# Designing a minibinder for a HEPN domain protein

The target is the MAE-28990/MAE-18760-like HEPN domain-containing protein from Alphaproteobacteria.

Target sequence: MAASRENLYKAHVKNLRAVEVSFERIMRELNDCLARGDDKTADALTKTTMLLLGAWAENRLRKLAFEPNGFSEHEREMVGAATSQIDSWKKAIEIGFRKRYHVPRADLNTSLPVTARSHYQTLIVILDDNLKPIIEIRNKLAHGQWSRTLNNANDDFSQEMMSRISTENALTVKFKKRLLNYLAQLIQDLVAGNAAFERDFDLHFTNLEHAKRDIDNRPYSSWLMSMQKKYQSGRKARTR

Starting binder sequence: MSLEEQAKALKEIADILLAILEALDARLFAEKAKDPNAPIVKLLERIIQILLPIYYPTKYNYHKVNAAYEKEERAKQ

Predicted complex (target, then binder):
Amino acid sequence: MAASRENLYKAHVKNLRAVEVSFERIMRELNDCLARGDDKTADALTKTTMLLLGAWAENRLRKLAFEPNGFSEHEREMVGAATSQIDSWKKAIEIGFRKRYHVPRADLNTSLPVTARSHYQTLIVILDDNLKPIIEIRNKLAHGQWSRTLNNANDDFSQEMMSRISTENALTVKFKKRLLNYLAQLIQDLVAGNAAFERDFDLHFTNLEHAKRDIDNRPYSSWLMSMQKKYQSGRKARTR
Amino acid sequence: MSLEEQAKALKEIADILLAILEALDARLFAEKAKDPNAPIVKLLERIIQILLPIYYPTKYNYHKVNAAYEKEERAKQ
Repeated sequence: MAASRENLYKAHVKNLRAVEVSFERIMRELNDCLARGDDKTADALTKTTMLLLGAWAENRLRKLAFEPNGFSEHEREMVGAATSQIDSWKKAIEIGFRKRYHVPRADLNTSLPVTARSHYQTLIVILDDNLKPIIEIRNKLAHGQWSRTLNNANDDFSQEMMSRISTENALTVKFKKRLLNYLAQLIQDLVAGNAAFERDFDLHFTNLEHAKRDIDNRPYSSWLMSMQKKYQSGRKARTR
Repeated sequence: MSLEEQAKALKEIADILLAILEALDARLFAEKAKDPNAPIVKLLERIIQILLPIYYPTKYNYHKVNAAYEKEERAKQ
């Protein structure tokens, strides 16, 4: 007997919450390690947050697909039939725009009104540029490729993937999770029959753009130095 | 300037920008159908790209101000 949509939704909510609690606890420990300069532990925890973000992203999409008054059963099947998590996210974006703007079959790149088309194209670029890399990192980390990362054929090293892993830090992972949550909110706005769509979508899109700018512009080194200074001040107070 | 007057001004500006964007976009697709490599196609694309980041904040600010105006009106009832 297959579970109902309602029961699957409740399961996805609980699974997403469990991953989120784990992410929050690991991020707290990572911040503490960074503040006290425990670089080896911080490196391990950073990679752990990347794994958790990938799992979080998967469960965020499952919850999104089962939201009440959102995707139909057929639409959920189309999302689930995609061959990768990235393609599932792209399908969800596509369905959202098709549903909201009544474009069931035509090419969205030519059929959407100019403003909606610009939003659609921006979301696809953000997914490809900011989110696809972290999802691909998760897959390599889940297979134990923490020190030397291989290409998808597993027959040579991937300098690009190793470089991507080395550029992620506590701050970029945090902002990418925020970015992905706003993407999920935007897709929900598109698929729901909400009378306040124009206001809600504009607000969430503005928030998504702010999160994107934070990824690009927020200085990690300044943030890290501030945390280390606060840690030293707290240590001094405790030893008195 | 009252919240009502601010919301009205923002909506008028957003509506004008949208009408311009829609007209440019219609012309863009017509010109692409004739010759996708024509210099006018690139010019229209550039103008649209300049106007969109003006339009979206104007529309967003309209929604913020209009929500504040509506809240103010409900408080009078």

All structures and binding outcomes here are computed predictions, not measurements.

## Helix 1 and the target's acidic patch

True or false: with glutamate in place of the binder's Asp15, predicted binding is weaker than for the starting design, our initial baseline.

Result: False; it is predicted to bind about as well. Neither side chain at this helix 1 position makes steady contact with the target, and the charge stays the same. The baseline stands.

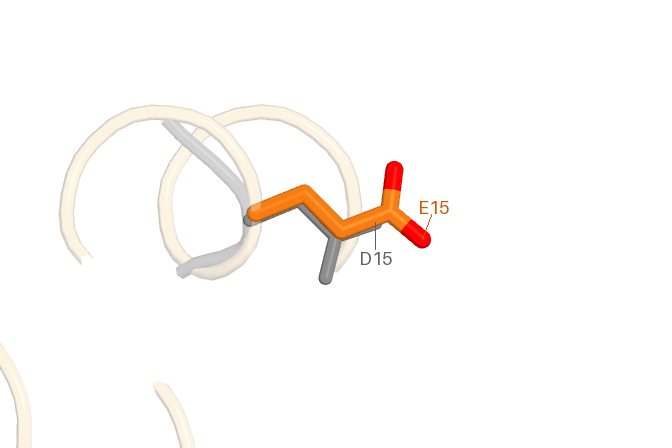
Glutamate (orange, new) replaces Asp15 (gray, old), with no target residues (blue in close-ups) near enough to draw. These views use one predicted model apiece and draw its polar contacts as dashes; the text counts only contacts that most of the models share.

Arginine in place of Lys59 and tryptophan in place of Tyr60, both on binder helix 2: keep or toss?

Result: Keep; predicted binding improves. Arg59 preserves lysine's salt bridges to the target's Glu198 and Asp202, while its packing shifts from Asp202 to Glu198. Trp60 lies against target Asp202 and Leu203, as tyrosine does, and also reaches Arg199. The broader ring may help, but neither substitution can be credited alone. Both enter the baseline.

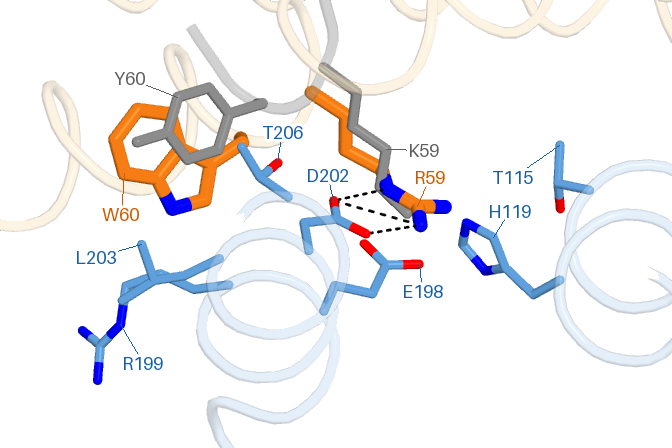
Arg59 and Trp60 beside target Glu198, Arg199, Asp202 and Leu203.

What is the likely effect of lysine in place of Leu21, on binder helix 1?

Result: Likely a large loss in binding. Leucine only grazes the target's Val114, yet with lysine the model cannot place the binder reliably. So slight a contact does not explain the loss; perhaps a compact, nonpolar side chain supports the local packing. Leucine stays.

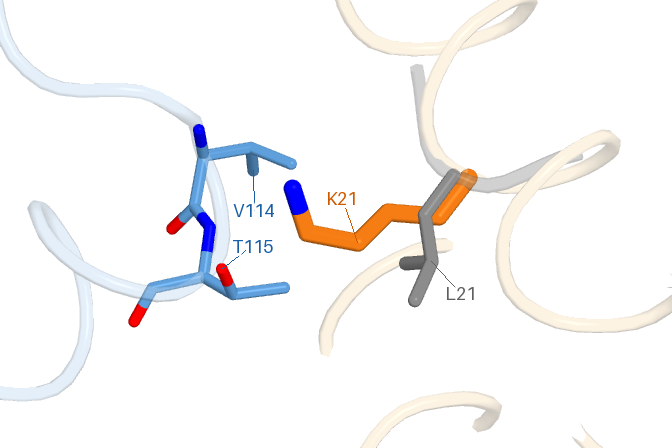
Lys21, overlaid on the baseline pose, near target Val114 and Thr115.

In the model, do lysine in place of Arg59 and arginine in place of Trp60 tighten or loosen the complex?

Result: They loosen the modelled complex. Lys59 still pairs with the target's Glu198 and Asp202. Arg60, however, gives up tryptophan's packing against target Arg199, Asp202 and Leu203, and instead touches and hydrogen-bonds to Thr206. That bond may be poor compensation for the lost nonpolar contact. The baseline is unchanged.

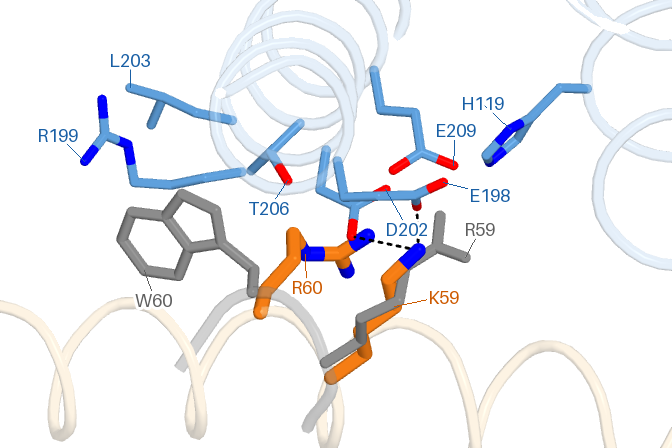
Lys59 and Arg60 with target Glu198, Asp202, Leu203 and Thr206.

True or false: with tyrosine in place of Leu21, the binder is predicted to bind less well than the baseline.

Result: True, and by a wide margin. Leucine's light touch on target Val114 gives way to a complex with no dependable arrangement. Since a charged chain and a bulky ring both fare badly, the position seems to need leucine's shape as well as its nonpolar character. The substitution is dropped.

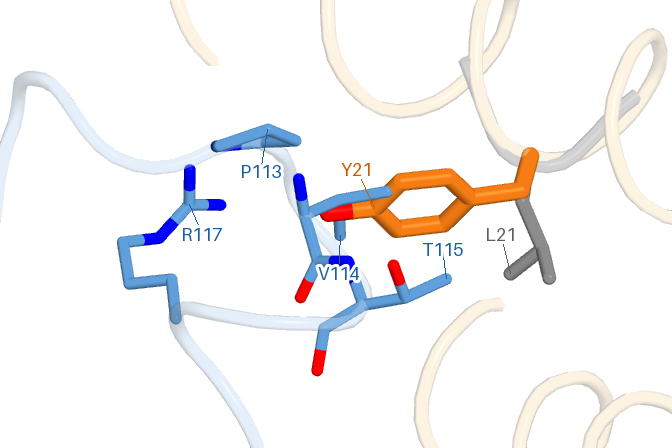
Tyr21, overlaid on the baseline pose, near target Pro113, Val114, Thr115 and Arg117.

Lysine in place of Ile40, lysine in place of Arg59 and methionine in place of Trp60: keep or toss?

Result: Either; predicted binding is about the same, so the baseline stays. Position 40, on helix 2, has no steady target contact before or after. Lys59 maintains the salt bridges, Met60 covers target Asp202 and Leu203, and the binder's His63 gains packing and a hydrogen bond with Asp202. Lys59 is tolerated in this company, which suggests that Arg60 is the problem in the earlier pairing.

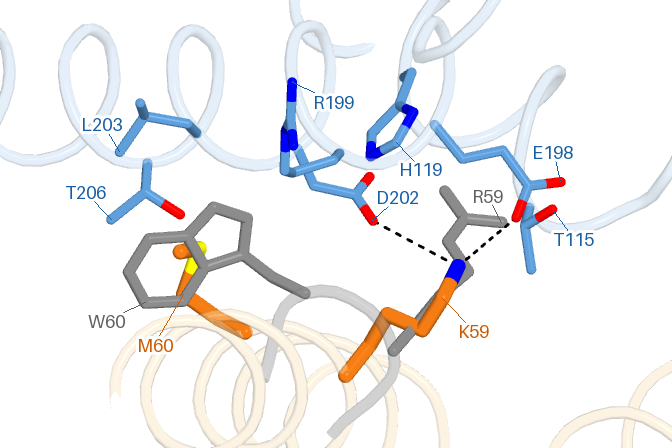
Lys59 and Met60 with target Glu198, Arg199, Asp202 and Leu203.

What is the likely effect of phenylalanine in place of Arg59?

Result: Likely a severe loss in binding, and the model settles on no reliable complex. A neutral ring cannot reproduce arginine's salt bridges to the target's Glu198 and Asp202. This lone substitution suggests that the acidic patch needs a positive partner. Arginine stays.

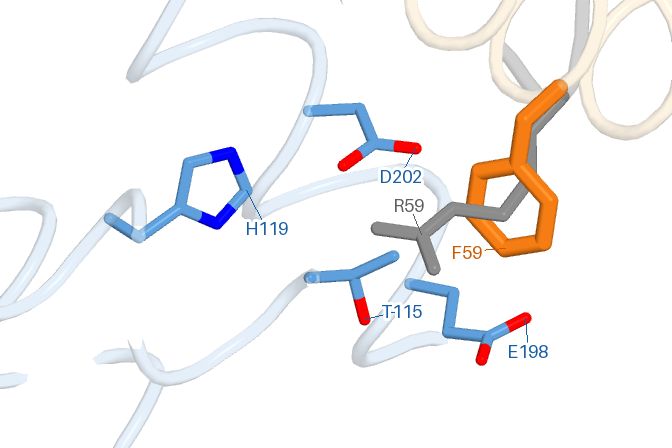
Phe59, overlaid on the baseline pose, near target Glu198 and Asp202.

## Around the target's His119

In the model, does phenylalanine in place of Tyr56, on binder helix 2, tighten or loosen the complex?

Result: It tightens the modelled complex greatly. Tyrosine rests against the target's Thr115 and His119 and hydrogen-bonds to the Thr115 backbone. Phenylalanine loses that bond, keeps the packing and also touches Ser118. Stripping water from tyrosine's hydroxyl may cost more than the bond repays, or the plain ring may simply fit better. Phe56 joins the baseline.

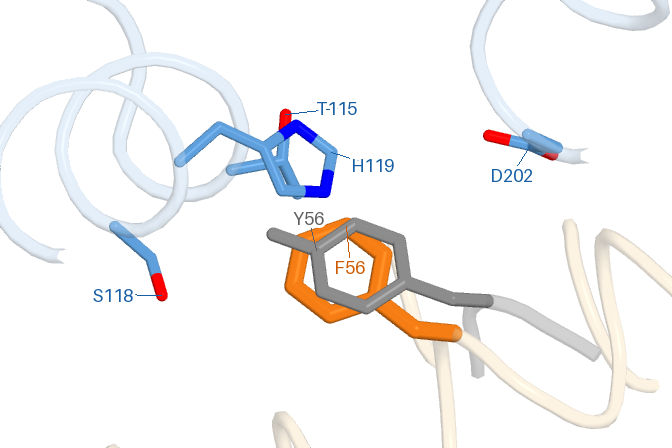
Phenylalanine replacing Tyr56 beside target Thr115, Ser118 and His119.

True or false: with aspartate in place of Glu22, histidine in place of Phe56 and alanine in place of Arg59, predicted binding falls below the baseline.

Result: True, far below, with no trustworthy placement of the binder. Glu22, on helix 1, only brushes target Val114. Histidine makes the ring facing target Thr115 and His119 smaller and more polar, and alanine cannot form salt bridges. Either could account for the loss. None of these substitutions is kept.

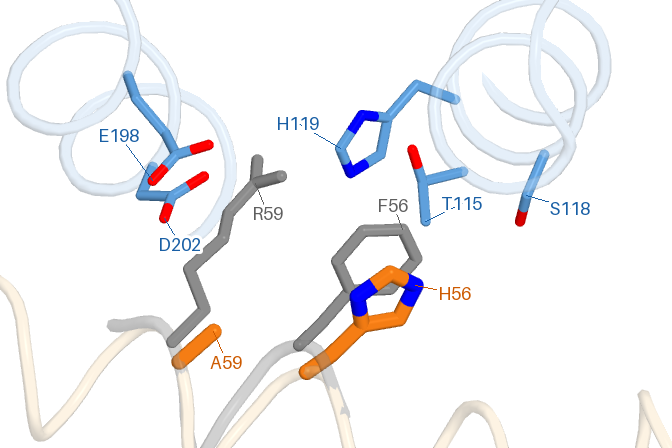
His56 and Ala59, overlaid on the baseline pose, near target Thr115, His119, Glu198 and Asp202.

Lysine in place of Glu22, histidine in place of Arg59 and asparagine in place of His63: keep or toss?

Result: Toss; predicted binding worsens sharply, and the binder's position becomes uncertain. In the baseline, His63 on helix 2 hydrogen-bonds to target Glu198 and leans on Glu198 and Arg199. This candidate removes that ring, puts a shorter, mostly neutral residue at 59 and reverses the charge beside target Val114. The individual effects cannot be separated.

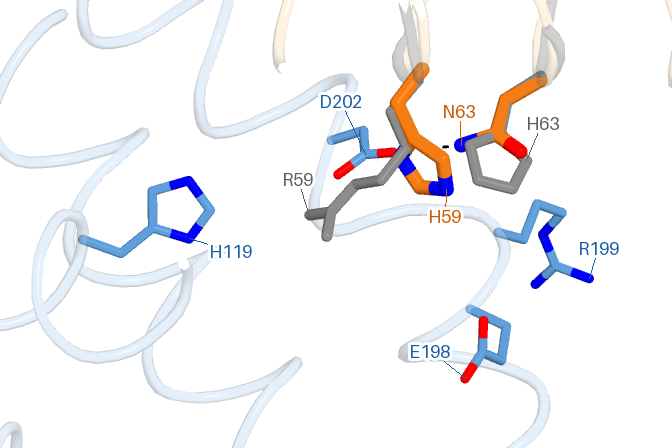
His59 and Asn63 with target Glu198, Arg199 and Asp202.

## The Arg117 and Asp202 sides of the target site

What is the likely effect of lysine in place of Phe29, methionine in place of Trp60 and lysine in place of Ala67?

Result: Likely a loss in binding. Phe29, on helix 1, lies against the target's Thr110 and Arg117. Lys29 hydrogen-bonds to the Thr110 backbone but brings a positive charge close to Arg117. Met60 retains target Asp202 and Leu203 and adds Thr206, while Lys67 skims Arg199, where alanine has no steady contact. Because Met60 is tolerated in an earlier candidate, repulsion and lost packing at 29 are plausible causes. The baseline holds.

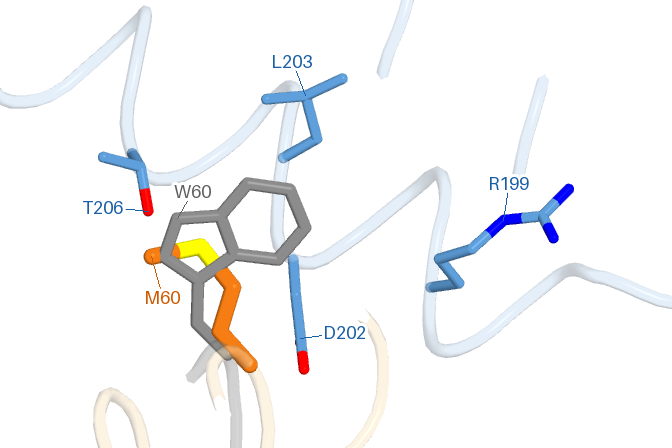
Methionine replacing Trp60 near target Arg199, Asp202, Leu203 and Thr206.

In the model, do valine in place of Asp25, methionine in place of Tyr55 and tyrosine in place of Phe56 tighten or loosen the complex?

Result: They loosen it drastically, leaving no convincing modelled arrangement. Asp25, on helix 1, touches target Val114 and forms a salt bridge with Arg117, which valine cannot do. Methionine removes a helix 2 ring from target Thr115. Tyr56 is already known to be less favorable, but earlier designs dock with it, so the other substitutions probably contribute. All are discarded.

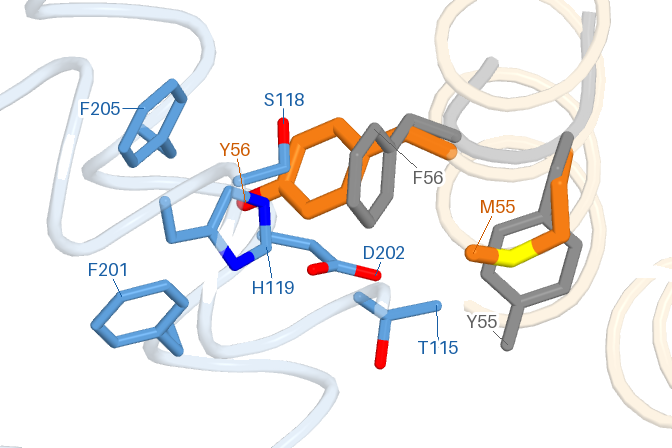
Met55 and Tyr56, overlaid on the baseline pose, near target Thr115, Ser118 and His119.

True or false: with proline in place of Asp25, glycine in place of Phe29 and asparagine in place of Arg59, the binder is predicted to bind less well.

Result: True, much less well, and it cannot be docked with confidence. The candidate gives up the charges that pair with target Arg117, Glu198 and Asp202, along with the ring against Thr110. Proline and glycine may also destabilize helix 1. The baseline remains.

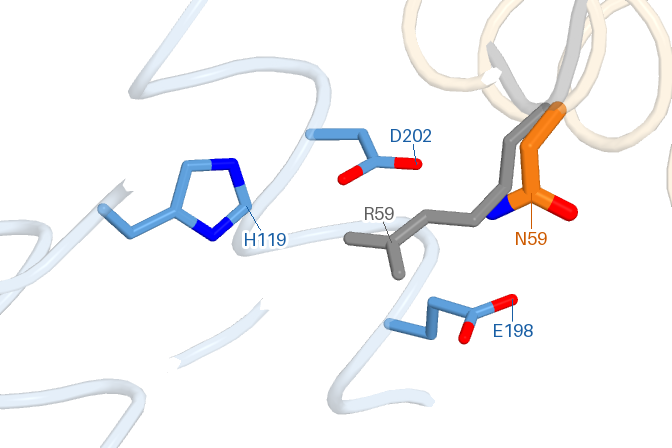
Asn59, overlaid on the baseline pose, near target His119, Glu198 and Asp202.

Arginine in place of Leu21 and aspartate in place of Arg59: keep or toss?

Result: Toss; predicted binding drops steeply, and no clear binding mode emerges. Arginine puts a long, charged chain near target Val114, where lysine also fares badly. Aspartate replaces the partner of target Glu198 and Asp202 with a charge that should repel them. Either substitution might be enough.

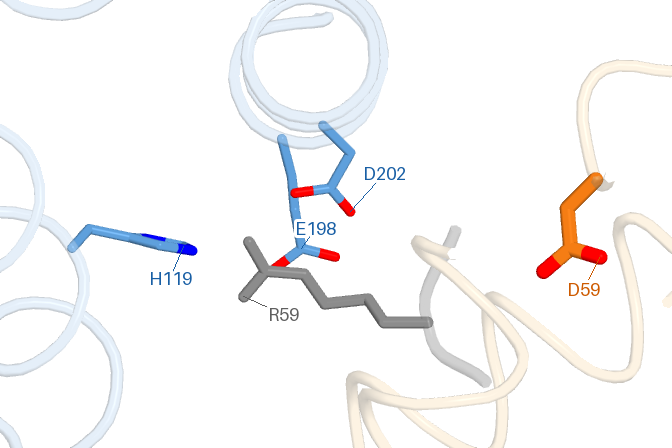
Asp59, overlaid on the baseline pose, near target His119, Glu198 and Asp202.

## The binder's loop and helix 2

What is the likely effect of glycine in place of Ala38, threonine in place of Ile47 and glycine in place of Pro53?

Result: Likely a gain in binding. Position 38 lies in the loop and the others on helix 2, and none makes steady target contact before or after. The contacts therefore do not explain the gain. Removing a proline might let helix 2 settle differently, but no candidate tests that alone. All three enter the baseline.

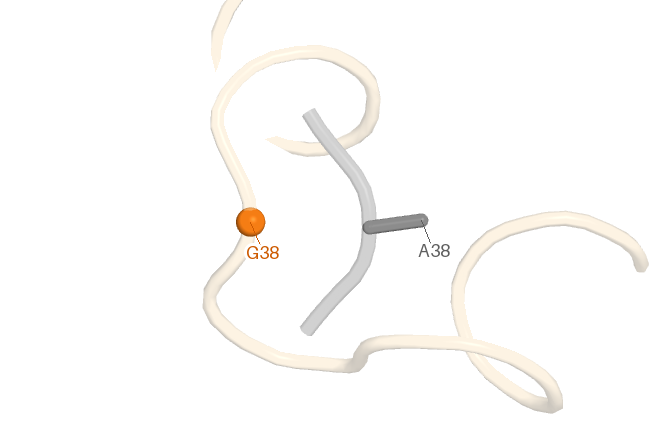
Glycine replacing Ala38, with no target residue near enough to draw.

In the model, do phenylalanine in place of Tyr55 and alanine in place of Phe56 tighten or loosen the complex?

Result: They loosen the modelled complex markedly. Phe55 rests on target Thr115 just as tyrosine does, but Ala56 loses the contacts with Thr115 and His119. The binder's His63 picks up packing against target Asp202, apparently too little to compensate. The missing ring at 56 is the likelier cause, and the baseline is retained.

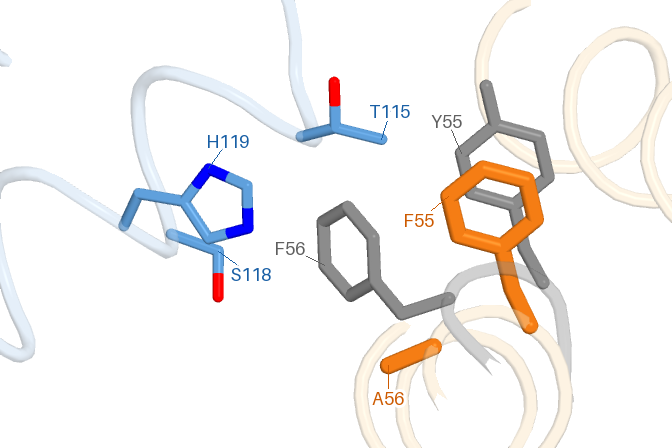
Phe55 and Ala56 with target Thr115, Ser118 and His119.

## What the target wants

The best design carries Gly38, Thr47, Gly53, Phe56, Arg59 and Trp60. It has a confidently modelled interface and is predicted to bind far better than the starting design.

Final binder sequence: MSLEEQAKALKEIADILLAILEALDARLFAEKAKDPNGPIVKLLERTIQILLGIYFPTRWNYHKVNAAYEKEERAKQ

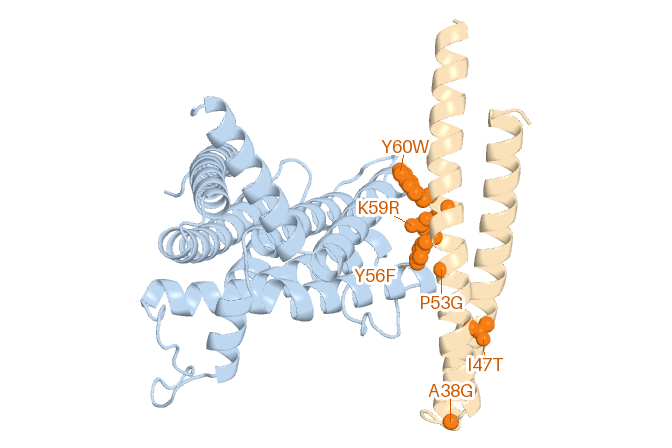
The whole final complex, with the target pale blue, the binder pale orange and side chains that differ from the start as orange spheres.

On binder helix 2, the predictions favor phenylalanine at 56 against the target's Thr115 and His119, flanked by Leu52 and Tyr55 on Thr115. Position 59 calls for a long, positive side chain, arginine or lysine, to pair with target Glu198 and Asp202. Position 60 suits a large, mostly nonpolar residue, such as tryptophan or methionine, over target Asp202 and Leu203. His63 adds contact with target Glu198 and Arg199.

On helix 1, they favor keeping Leu21 near target Val114, Asp25 opposite Arg117 and Phe29 against Thr110 and Arg117, although positions 25 and 29 are only changed in combinations.

The predictions argue against charged or bulky residues at 21, a hydroxyl or a missing ring at 56, and loss of the positive charge at 59. More tentatively, they also disfavor a positive charge at 29 or 60.